User: The target is an EthD family reductase from Pseudonocardia, possibly one domain of it: MYLLTATYAHPDDPERFLAHFRDVHSPIVRRFPGLRHLSWSRCETADGTPPPDHLIARVGFADRESALAALASPAGKEAVDDLALFAGAGVRIDLGEEVVEL

The starting nanobody is: QVQLVESGGGLVRPGGSLRLSCAASGSDSDVLIMGWYRQAPGKQRELVARIFLDFLATYADSVKGRFTISRDNAKNAVYLQMNSLKPEDTAVYYCNAKLSSNLKVDYWGQGTQVTVSS

Here is the predicted structure of the unmutated complex.
Amino acid sequence: MYLLTATYAHPDDPERFLAHFRDVHSPIVRRFPGLRHLSWSRCETADGTPPPDHLIARVGFADRESALAALASPAGKEAVDDLALFAGAGVRIDLGEEVVEL
Amino acid sequence: QVQLVESGGGLVRPGGSLRLSCAASGSDSDVLIMGWYRQAPGKQRELVARIFLDFLATYADSVKGRFTISRDNAKNAVYLQMNSLKPEDTAVYYCNAKLSSNLKVDYWGQGTQVTVSS
């Protein structure tokens, strides 16, 4: 599977971030053509100290071409526009093939 | 602190071409979005084209098929190739950038004038 991974920095208001991500941003991503996987996790540390990042989302497609086509779609453009509304503290986007070992 | 330096504006006849350039300097982090906006007299600034990361281009409907945005990551530069120019393309064109580390802030260039006239 080909993954787009979004790593979000700690927002000023974590509860507002999560509400928008869950109720607005994630629904936009669910409309991506060719979407095969969507998951996210709230970051933690083993000892309960603050993690370096807030939330990591994983968006999966069949291949690189499918991922780029989804981003170019109307829903993809909506998702990019939506980033500024909740992810103001920052986001890093990484692309790559997922190699499944188990 | 990011500085954006634009070039390539000018006067051109209808049907002509121009190539705008914008380079970002002073950036400590990756530029997530670069793009071009324009503002005609008495009108609001509007998106012309943008590039997300280094490959995903989005265009205003009025320029699709005529304008092409491209990016050179090694130079942190963005280009706008403008073909088949029309009088309604006359505006000040502004370079814009958003950093991956802070999406709350837009960085803007000073603008470059594009005039399409007979």

Advisor: Every structure and effect discussed here is predicted, and none comes from measurement.

User: Numbering sequentially along each chain, does changing the binder's phenylalanine 55 to aspartate and leucine 103 to serine make binding tighter or looser?

Advisor: Far looser, by prediction, so the start remains the parent sequence. Phe55 in CDR2 rests against target Leu68, Leu71 and Leu95. Leu103 in CDR3 lies on target Leu83, Ala87 and Gly88, with a backbone hydrogen bond to Gly88. The variant has no reliable placement, plausibly because polar groups now face two nonpolar patches.

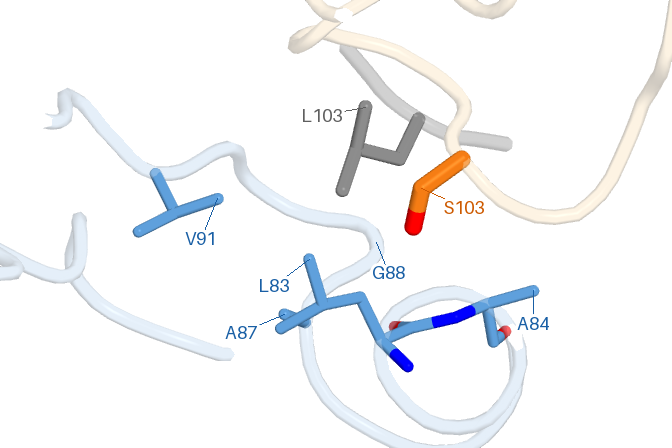
Leucine 103 to serine near target Leu83, Ala87 and Gly88, with the old side chain gray, the new one orange and target residues blue. Each close-up shows one of several predicted models, with close polar atoms joined by dashes; the description keeps to bonds found in a majority of the models.

User: If leucine 56 goes to isoleucine and threonine 58 to serine, does binding suffer?

Advisor: No, predicted binding improves, and this design becomes the parent sequence. In CDR2, Ile56 keeps leucine's contacts with target Leu71 and Ala72, while Ser58 only grazes the target Lys77 that threonine leans on. These contacts do not explain the gain.

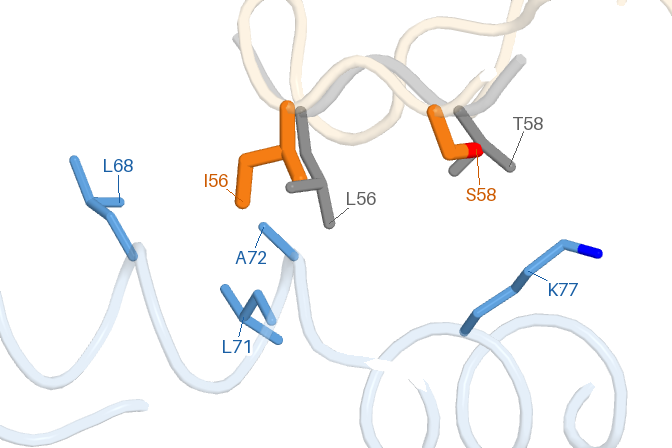
Leucine 56 to isoleucine and threonine 58 to serine, with target Leu68, Leu71, Ala72 and Lys77.

User: Does changing phenylalanine 52 to methionine and alanine 57 to glutamate tighten or loosen the complex?

Advisor: It loosens the modelled complex, so neither CDR2 change is kept. Met52 holds on to target Val80 but trades Leu71 for Lys77. Glu57 makes a backbone hydrogen bond to that lysine, where alanine has no stable contact. The binder's Arg50 also leaves target Val80, and the lost packing may outweigh the new bond.

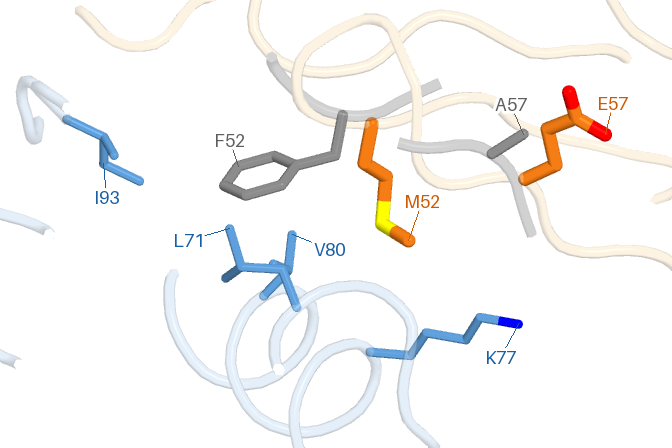
Phenylalanine 52 to methionine and alanine 57 to glutamate, with target Leu71, Lys77, Val80 and Ile93.

User: Is a design with alanine 57 to glutamate and serine 58 to aspartate preferred over the parent sequence?

Advisor: Yes, it is predicted to bind better, and both changes carry forward. Where serine just brushes target Lys77, Asp58 sits against it and forms a salt bridge. Position 57 has no lasting contact before or after. The charge pairing is the likeliest explanation, though the two changes are not separated.

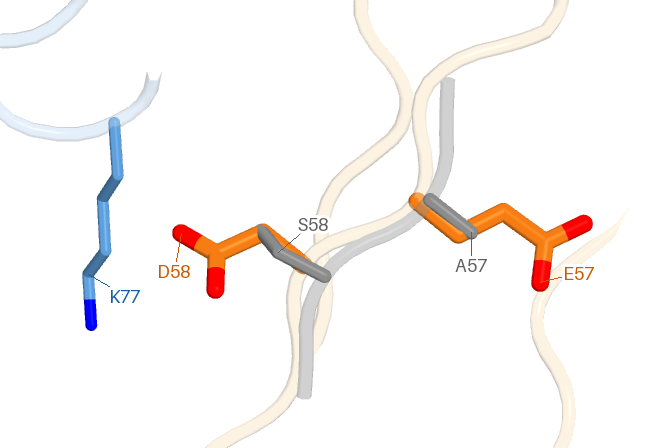
Serine 58 to aspartate and alanine 57 to glutamate, with target Lys77.

User: Is binding tighter or looser with phenylalanine 52 to tyrosine and leucine 103 to alanine?

Advisor: Much looser in the model, and the parent sequence stays. Tyr52 keeps target Val80, gives up Ile93, and gains Lys77 and a hydrogen bond to Asp81. Ala103, however, retains only target Leu83, losing Ala87 and the backbone bond to Gly88. The binder's Lys104 also loses its salt bridge with target Asp12. Added CDR2 contacts apparently cannot make up for a weakened CDR3.

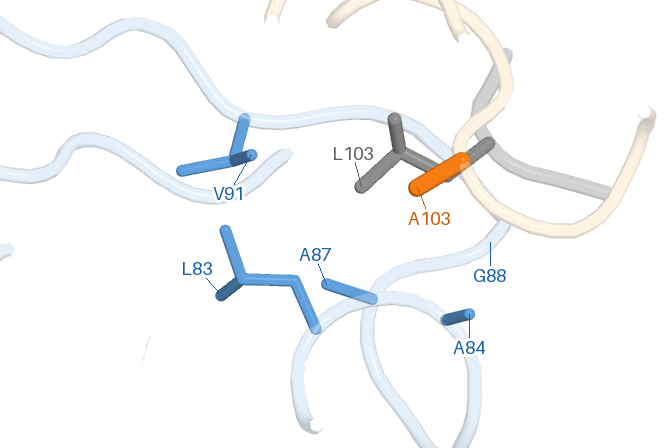
Leucine 103 to alanine, with target Leu83, Ala84, Ala87, Gly88 and Val91.

User: Would binding suffer from phenylalanine 52 to methionine with serine 101 to threonine?

Advisor: No, computed binding improves, making this the parent sequence. Met52 lies against target Lys77 and Val80, where phenylalanine meets Val80 and Ile93. In CDR3, Thr101 skims target Ala89 and Gly90 just as serine does. The binder's Leu32 gains target Val80, and its Leu53 gains Leu71 and Val80. Flexible methionine may let these neighbors settle closer, but it also appears in an earlier losing design, so any benefit seems to depend on context.

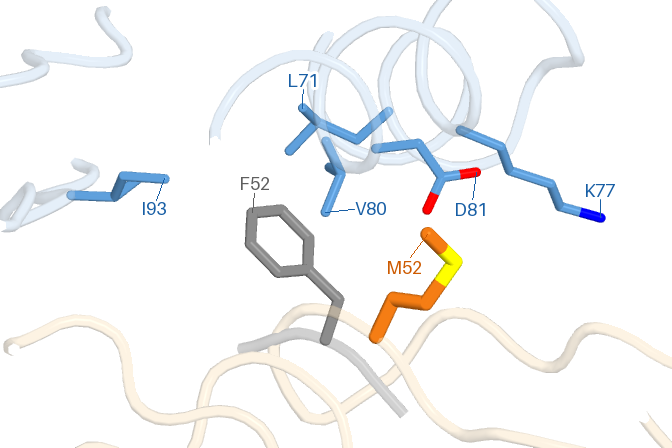
Phenylalanine 52 to methionine, with target Leu71, Lys77, Val80, Asp81 and Ile93.

User: Does reverting methionine 52 to phenylalanine and isoleucine 56 to leucine tighten or loosen the complex?

Advisor: It greatly loosens the predicted complex, so Met52 and Ile56 stay. Both touch target Lys77, and neither replacement does. Although Phe52 adds target Leu83 and Ile93, the binder's Leu32 and Ile33 leave Val80 and its Leu53 leaves Leu71. How the residues fit together seems to matter more than what one ring reaches.

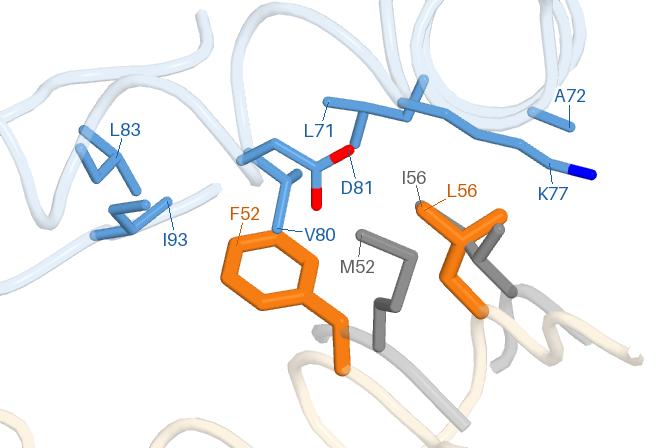
Isoleucine 56 to leucine and methionine 52 to phenylalanine, with target Leu71, Ala72, Lys77 and Val80.

User: Would leucine 53 to asparagine with glutamate 57 to aspartate be preferred?

Advisor: No, the parent sequence is expected to bind far better. Leu53 in CDR2 covers target Leu71 and Val80, whereas Asn53 merely grazes Ile93. Asp57 lacks the backbone hydrogen bond that Glu57 makes to target Lys77 in the current parent sequence. The binder's Leu32 and Ile33 leave target Val80 too. A polar amide probably suits this greasy surface poorly.

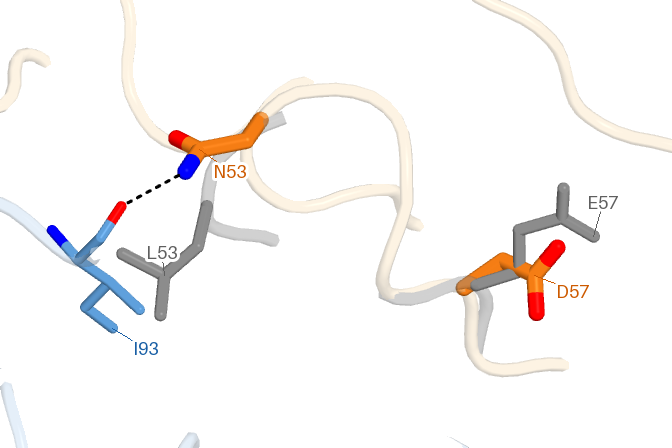
Leucine 53 to asparagine and glutamate 57 to aspartate, with target Ile93 and the old binder laid onto the new pose.

User: Do arginine 50 to proline and leucine 53 to glycine give tighter or looser binding?

Advisor: Far looser, the model says, and both are dropped. Arg50 in CDR2 forms a salt bridge with target Asp81, which proline cannot make, and glycine has no side chain to cover target Leu71 and Val80. No dependable pose emerges. Both residues could also disturb the binder's backbone.

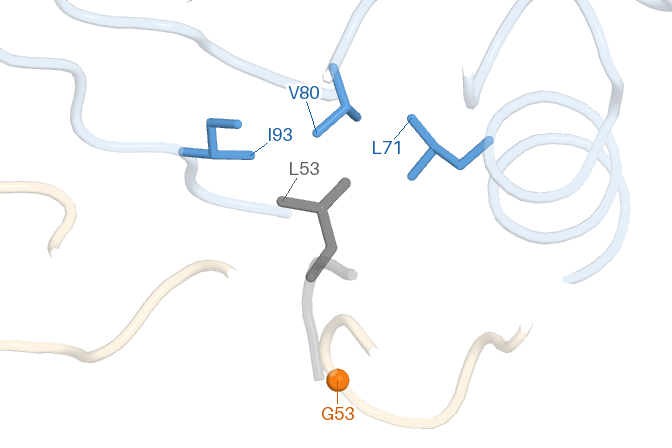
Leucine 53 to glycine, with target Leu71, Val80 and Ile93 and the variant laid onto the earlier design's pose.

User: If leucine 53 and leucine 103 both become phenylalanine, does binding suffer?

Advisor: Yes, predicted binding suffers badly, and both leucines stay. Phe53 keeps target Leu71 and Val80 and adds Ile93, but the binder's Phe55 loses Leu71. Phe103 holds only target Leu83, giving up Ala84, Ala87 and Gly88 along with the backbone bond. Being hydrophobic is apparently not enough, and a ring may fit this spot poorly.

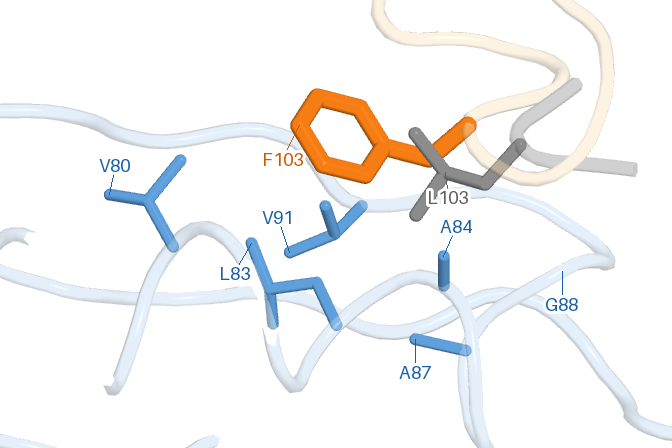
Leucine 103 to phenylalanine, with target Leu83, Ala84, Ala87 and Gly88.

User: Does isoleucine 56 to tryptophan with leucine 103 to asparagine tighten or loosen the complex?

Advisor: It loosens the modelled complex greatly, leaving no trustworthy pose, and is set aside. Tryptophan may be too bulky for isoleucine's place against target Leu71, Ala72 and Lys77. Asparagine is near leucine's size but brings a polar group to target Leu83, Ala84 and Ala87. Either could be responsible.

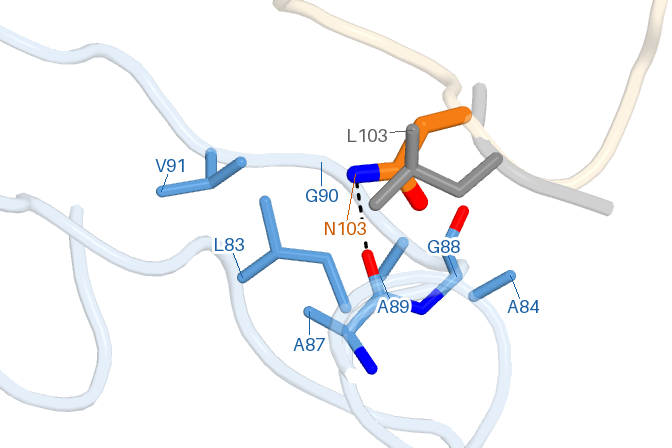
Leucine 103 to asparagine, with target Leu83, Ala84, Ala87 and Gly88.

User: Is leucine 53 to glycine with serine 100 to glutamate preferred for engaging the target?

Advisor: No, the parent sequence is far ahead in predicted binding. Glu100 in CDR3 keeps serine's backbone-to-backbone hydrogen bond with target Val91, a bond that involves no side chain. Gly53 loses target Leu71 and Val80, the binder shifts, and its Leu32 and Ile33 come off Val80. The missing leucine is the likelier cause, though the added charge may contribute.

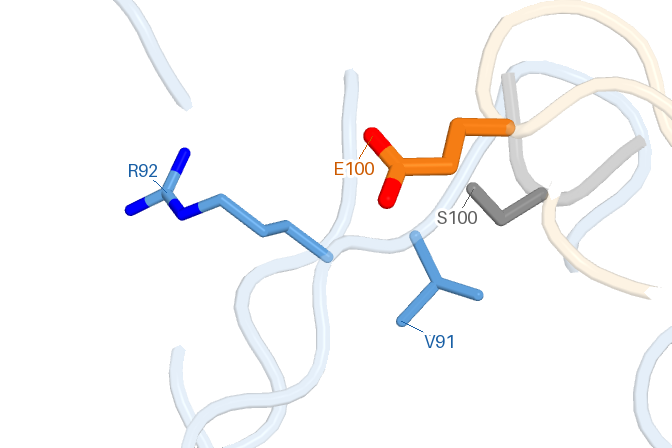
Serine 100 to glutamate, with target Val91 and Arg92.

User: With leucine 53 to valine and leucine 103 to aspartate, is binding tighter or looser?

Advisor: Much looser by prediction, with no convincing placement, so the parent sequence stands. Valine has less reach toward target Leu71 and Val80. Aspartate puts a charge against the nonpolar patch around target Leu83, where shedding its water would probably be costly.

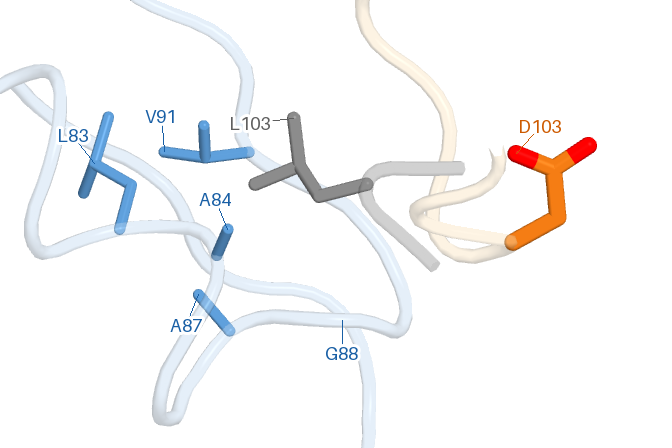
Leucine 103 to aspartate, with target Leu83, Ala84, Ala87 and Gly88 and the variant laid onto the earlier design's pose.

User: Would binding suffer with phenylalanine 55 to serine and threonine 101 to isoleucine?

Advisor: Yes, computed binding falls sharply, and neither is kept. Phe55 spans target Leu68 and Leu71, while Ser55 scarcely reaches Leu68. The binder's Leu32 and Leu53 lose target Val80, and its Ile56 loses Lys77. Ile101 skims target Ala89 and Gly90 as threonine does, so suspicion falls mainly on the missing ring.

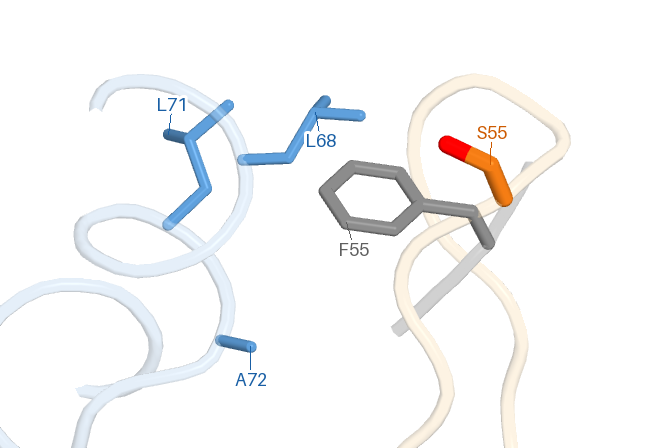
Phenylalanine 55 to serine, with target Leu68, Leu71 and Ala72.

User: Does methionine 52 to phenylalanine with isoleucine 56 to serine tighten or loosen the complex?

Advisor: It loosens the predicted complex greatly, and the parent sequence holds. Met52 and Ile56 together cover target Leu71, Ala72, Lys77 and Val80, while the variant finds no reliable pose. Small, polar serine probably covers that helical surface poorly, but the ring at 52 may share the blame.

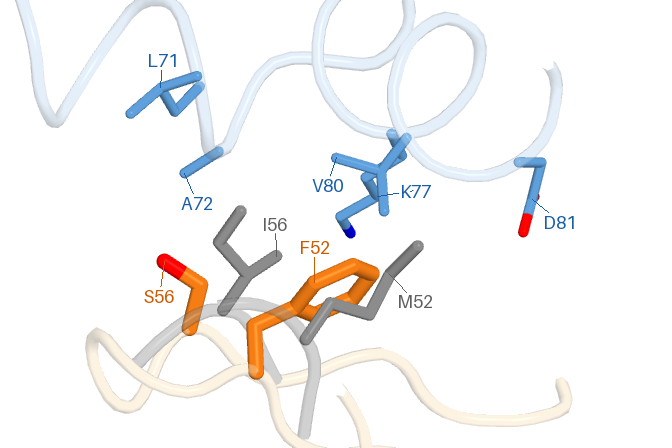
Methionine 52 to phenylalanine and isoleucine 56 to serine, with target Leu71, Ala72, Lys77 and Val80 and the variant laid onto the earlier design's pose.

User: Would leucine 32 to glutamine with leucine 103 to phenylalanine be preferred?

Advisor: No, the parent sequence binds far better in the model. In CDR1, Gln32 loses leucine's contact with target Val80, as does neighboring Ile33. Phe103 touches target Leu83, Ala84 and Val91 but loses Ala87 and the bond to Gly88. The binder's Lys104 also parts from target Asp12, again suggesting that a ring unsettles CDR3.

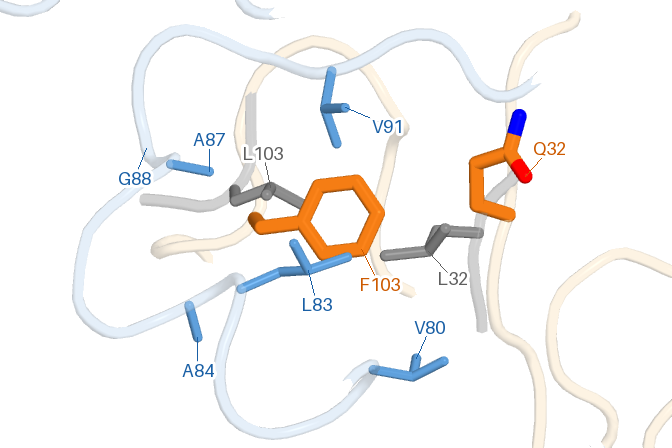
Leucine 103 to phenylalanine and leucine 32 to glutamine, with target Val80, Leu83, Ala84, Ala87, Gly88 and Val91.

User: Is binding tighter or looser when aspartate 58 and serine 100 both become threonine?

Advisor: Predicted binding is far looser, with no dependable pose, so both are rejected. Thr58 cannot form aspartate's salt bridge with target Lys77, and branched Thr100 might hinder the backbone bond to target Val91. The starting design does dock with Thr58, so the lost charge may not be the whole explanation.

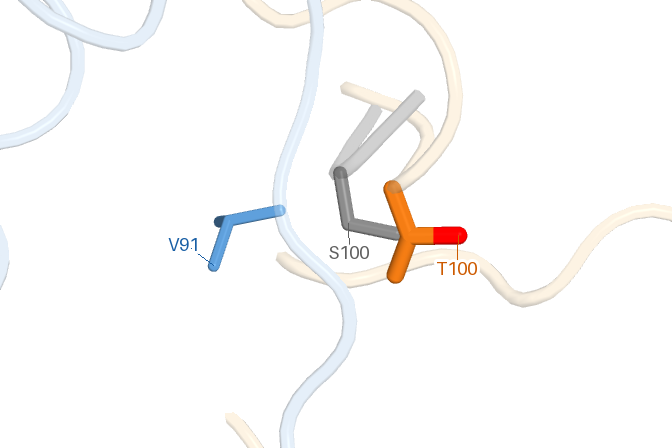
Serine 100 to threonine, with target Val91.

User: If methionine 52 goes to phenylalanine and isoleucine 56 to alanine, does binding suffer?

Advisor: Yes, it is expected to suffer greatly, and the parent sequence stays. Ala56 keeps target Leu71 but loses Ala72 and Lys77. Phe52 keeps target Val80 and swaps Lys77 for Leu71 and Leu83, while the binder's Leu53 slips from Leu71 and Val80 to Ile93. Alanine looks too short, though Phe52 may also disturb the packing.

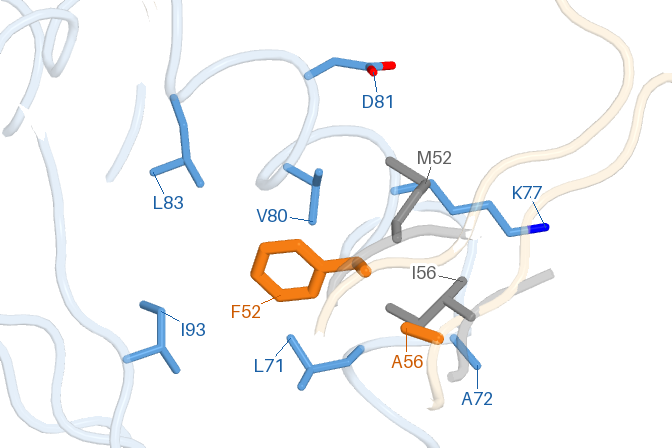
Methionine 52 to phenylalanine and isoleucine 56 to alanine, with target Leu71, Ala72, Lys77, Val80, Leu83 and Ile93.

User: Which design is best overall?

Advisor: The one carrying Met52, Ile56, Glu57, Asp58 and Thr101, which has a confidently modelled interface and is predicted to bind far better than the start: QVQLVESGGGLVRPGGSLRLSCAASGSDSDVLIMGWYRQAPGKQRELVARIMLDFIEDYADSVKGRFTISRDNAKNAVYLQMNSLKPEDTAVYYCNAKLSTNLKVDYWGQGTQVTVSS

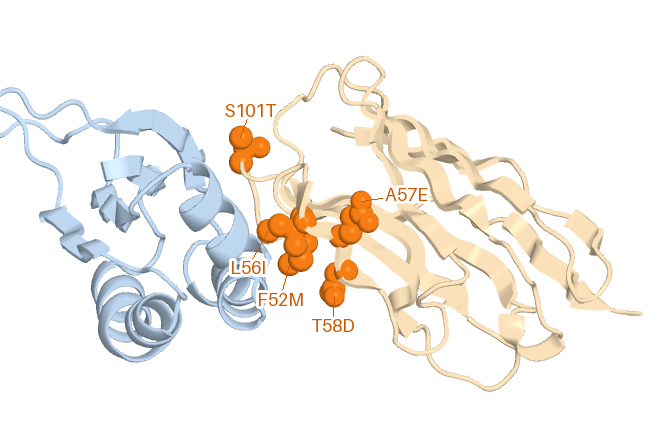
The whole final complex, with the target pale blue, the binder pale orange and side chains that differ from the start as orange spheres.

User: What does this target want from a binder?

Advisor: The predictions favor closely fitted nonpolar side chains on the target's helices, supported by charge pairs. Since every design changes two residues, preferences at single positions are inferences.

The binder's Met52, Leu53, Phe55 and Ile56, helped by Leu32 and Ile33, cover target Leu68, Leu71, Ala72, Lys77 and Val80. Position 55 appears to need a large hydrophobic group, and the others suit medium-sized aliphatic ones or methionine. In CDR3, Leu103 fits against target Leu83, Ala84 and Ala87, while backbone bonds join it to target Gly88 and join Ser100 to target Val91. The binder's Asp58, Arg50 and Lys104 pair with target Lys77, Asp81 and Asp12, respectively.

The predictions disfavor smaller or polar residues at 53, 55, 56 and 103, extra bulk at 56 or 103, and giving up the salt bridges. Every design that replaces Leu53 or Leu103 fares far worse in the model, so both are best kept as leucine.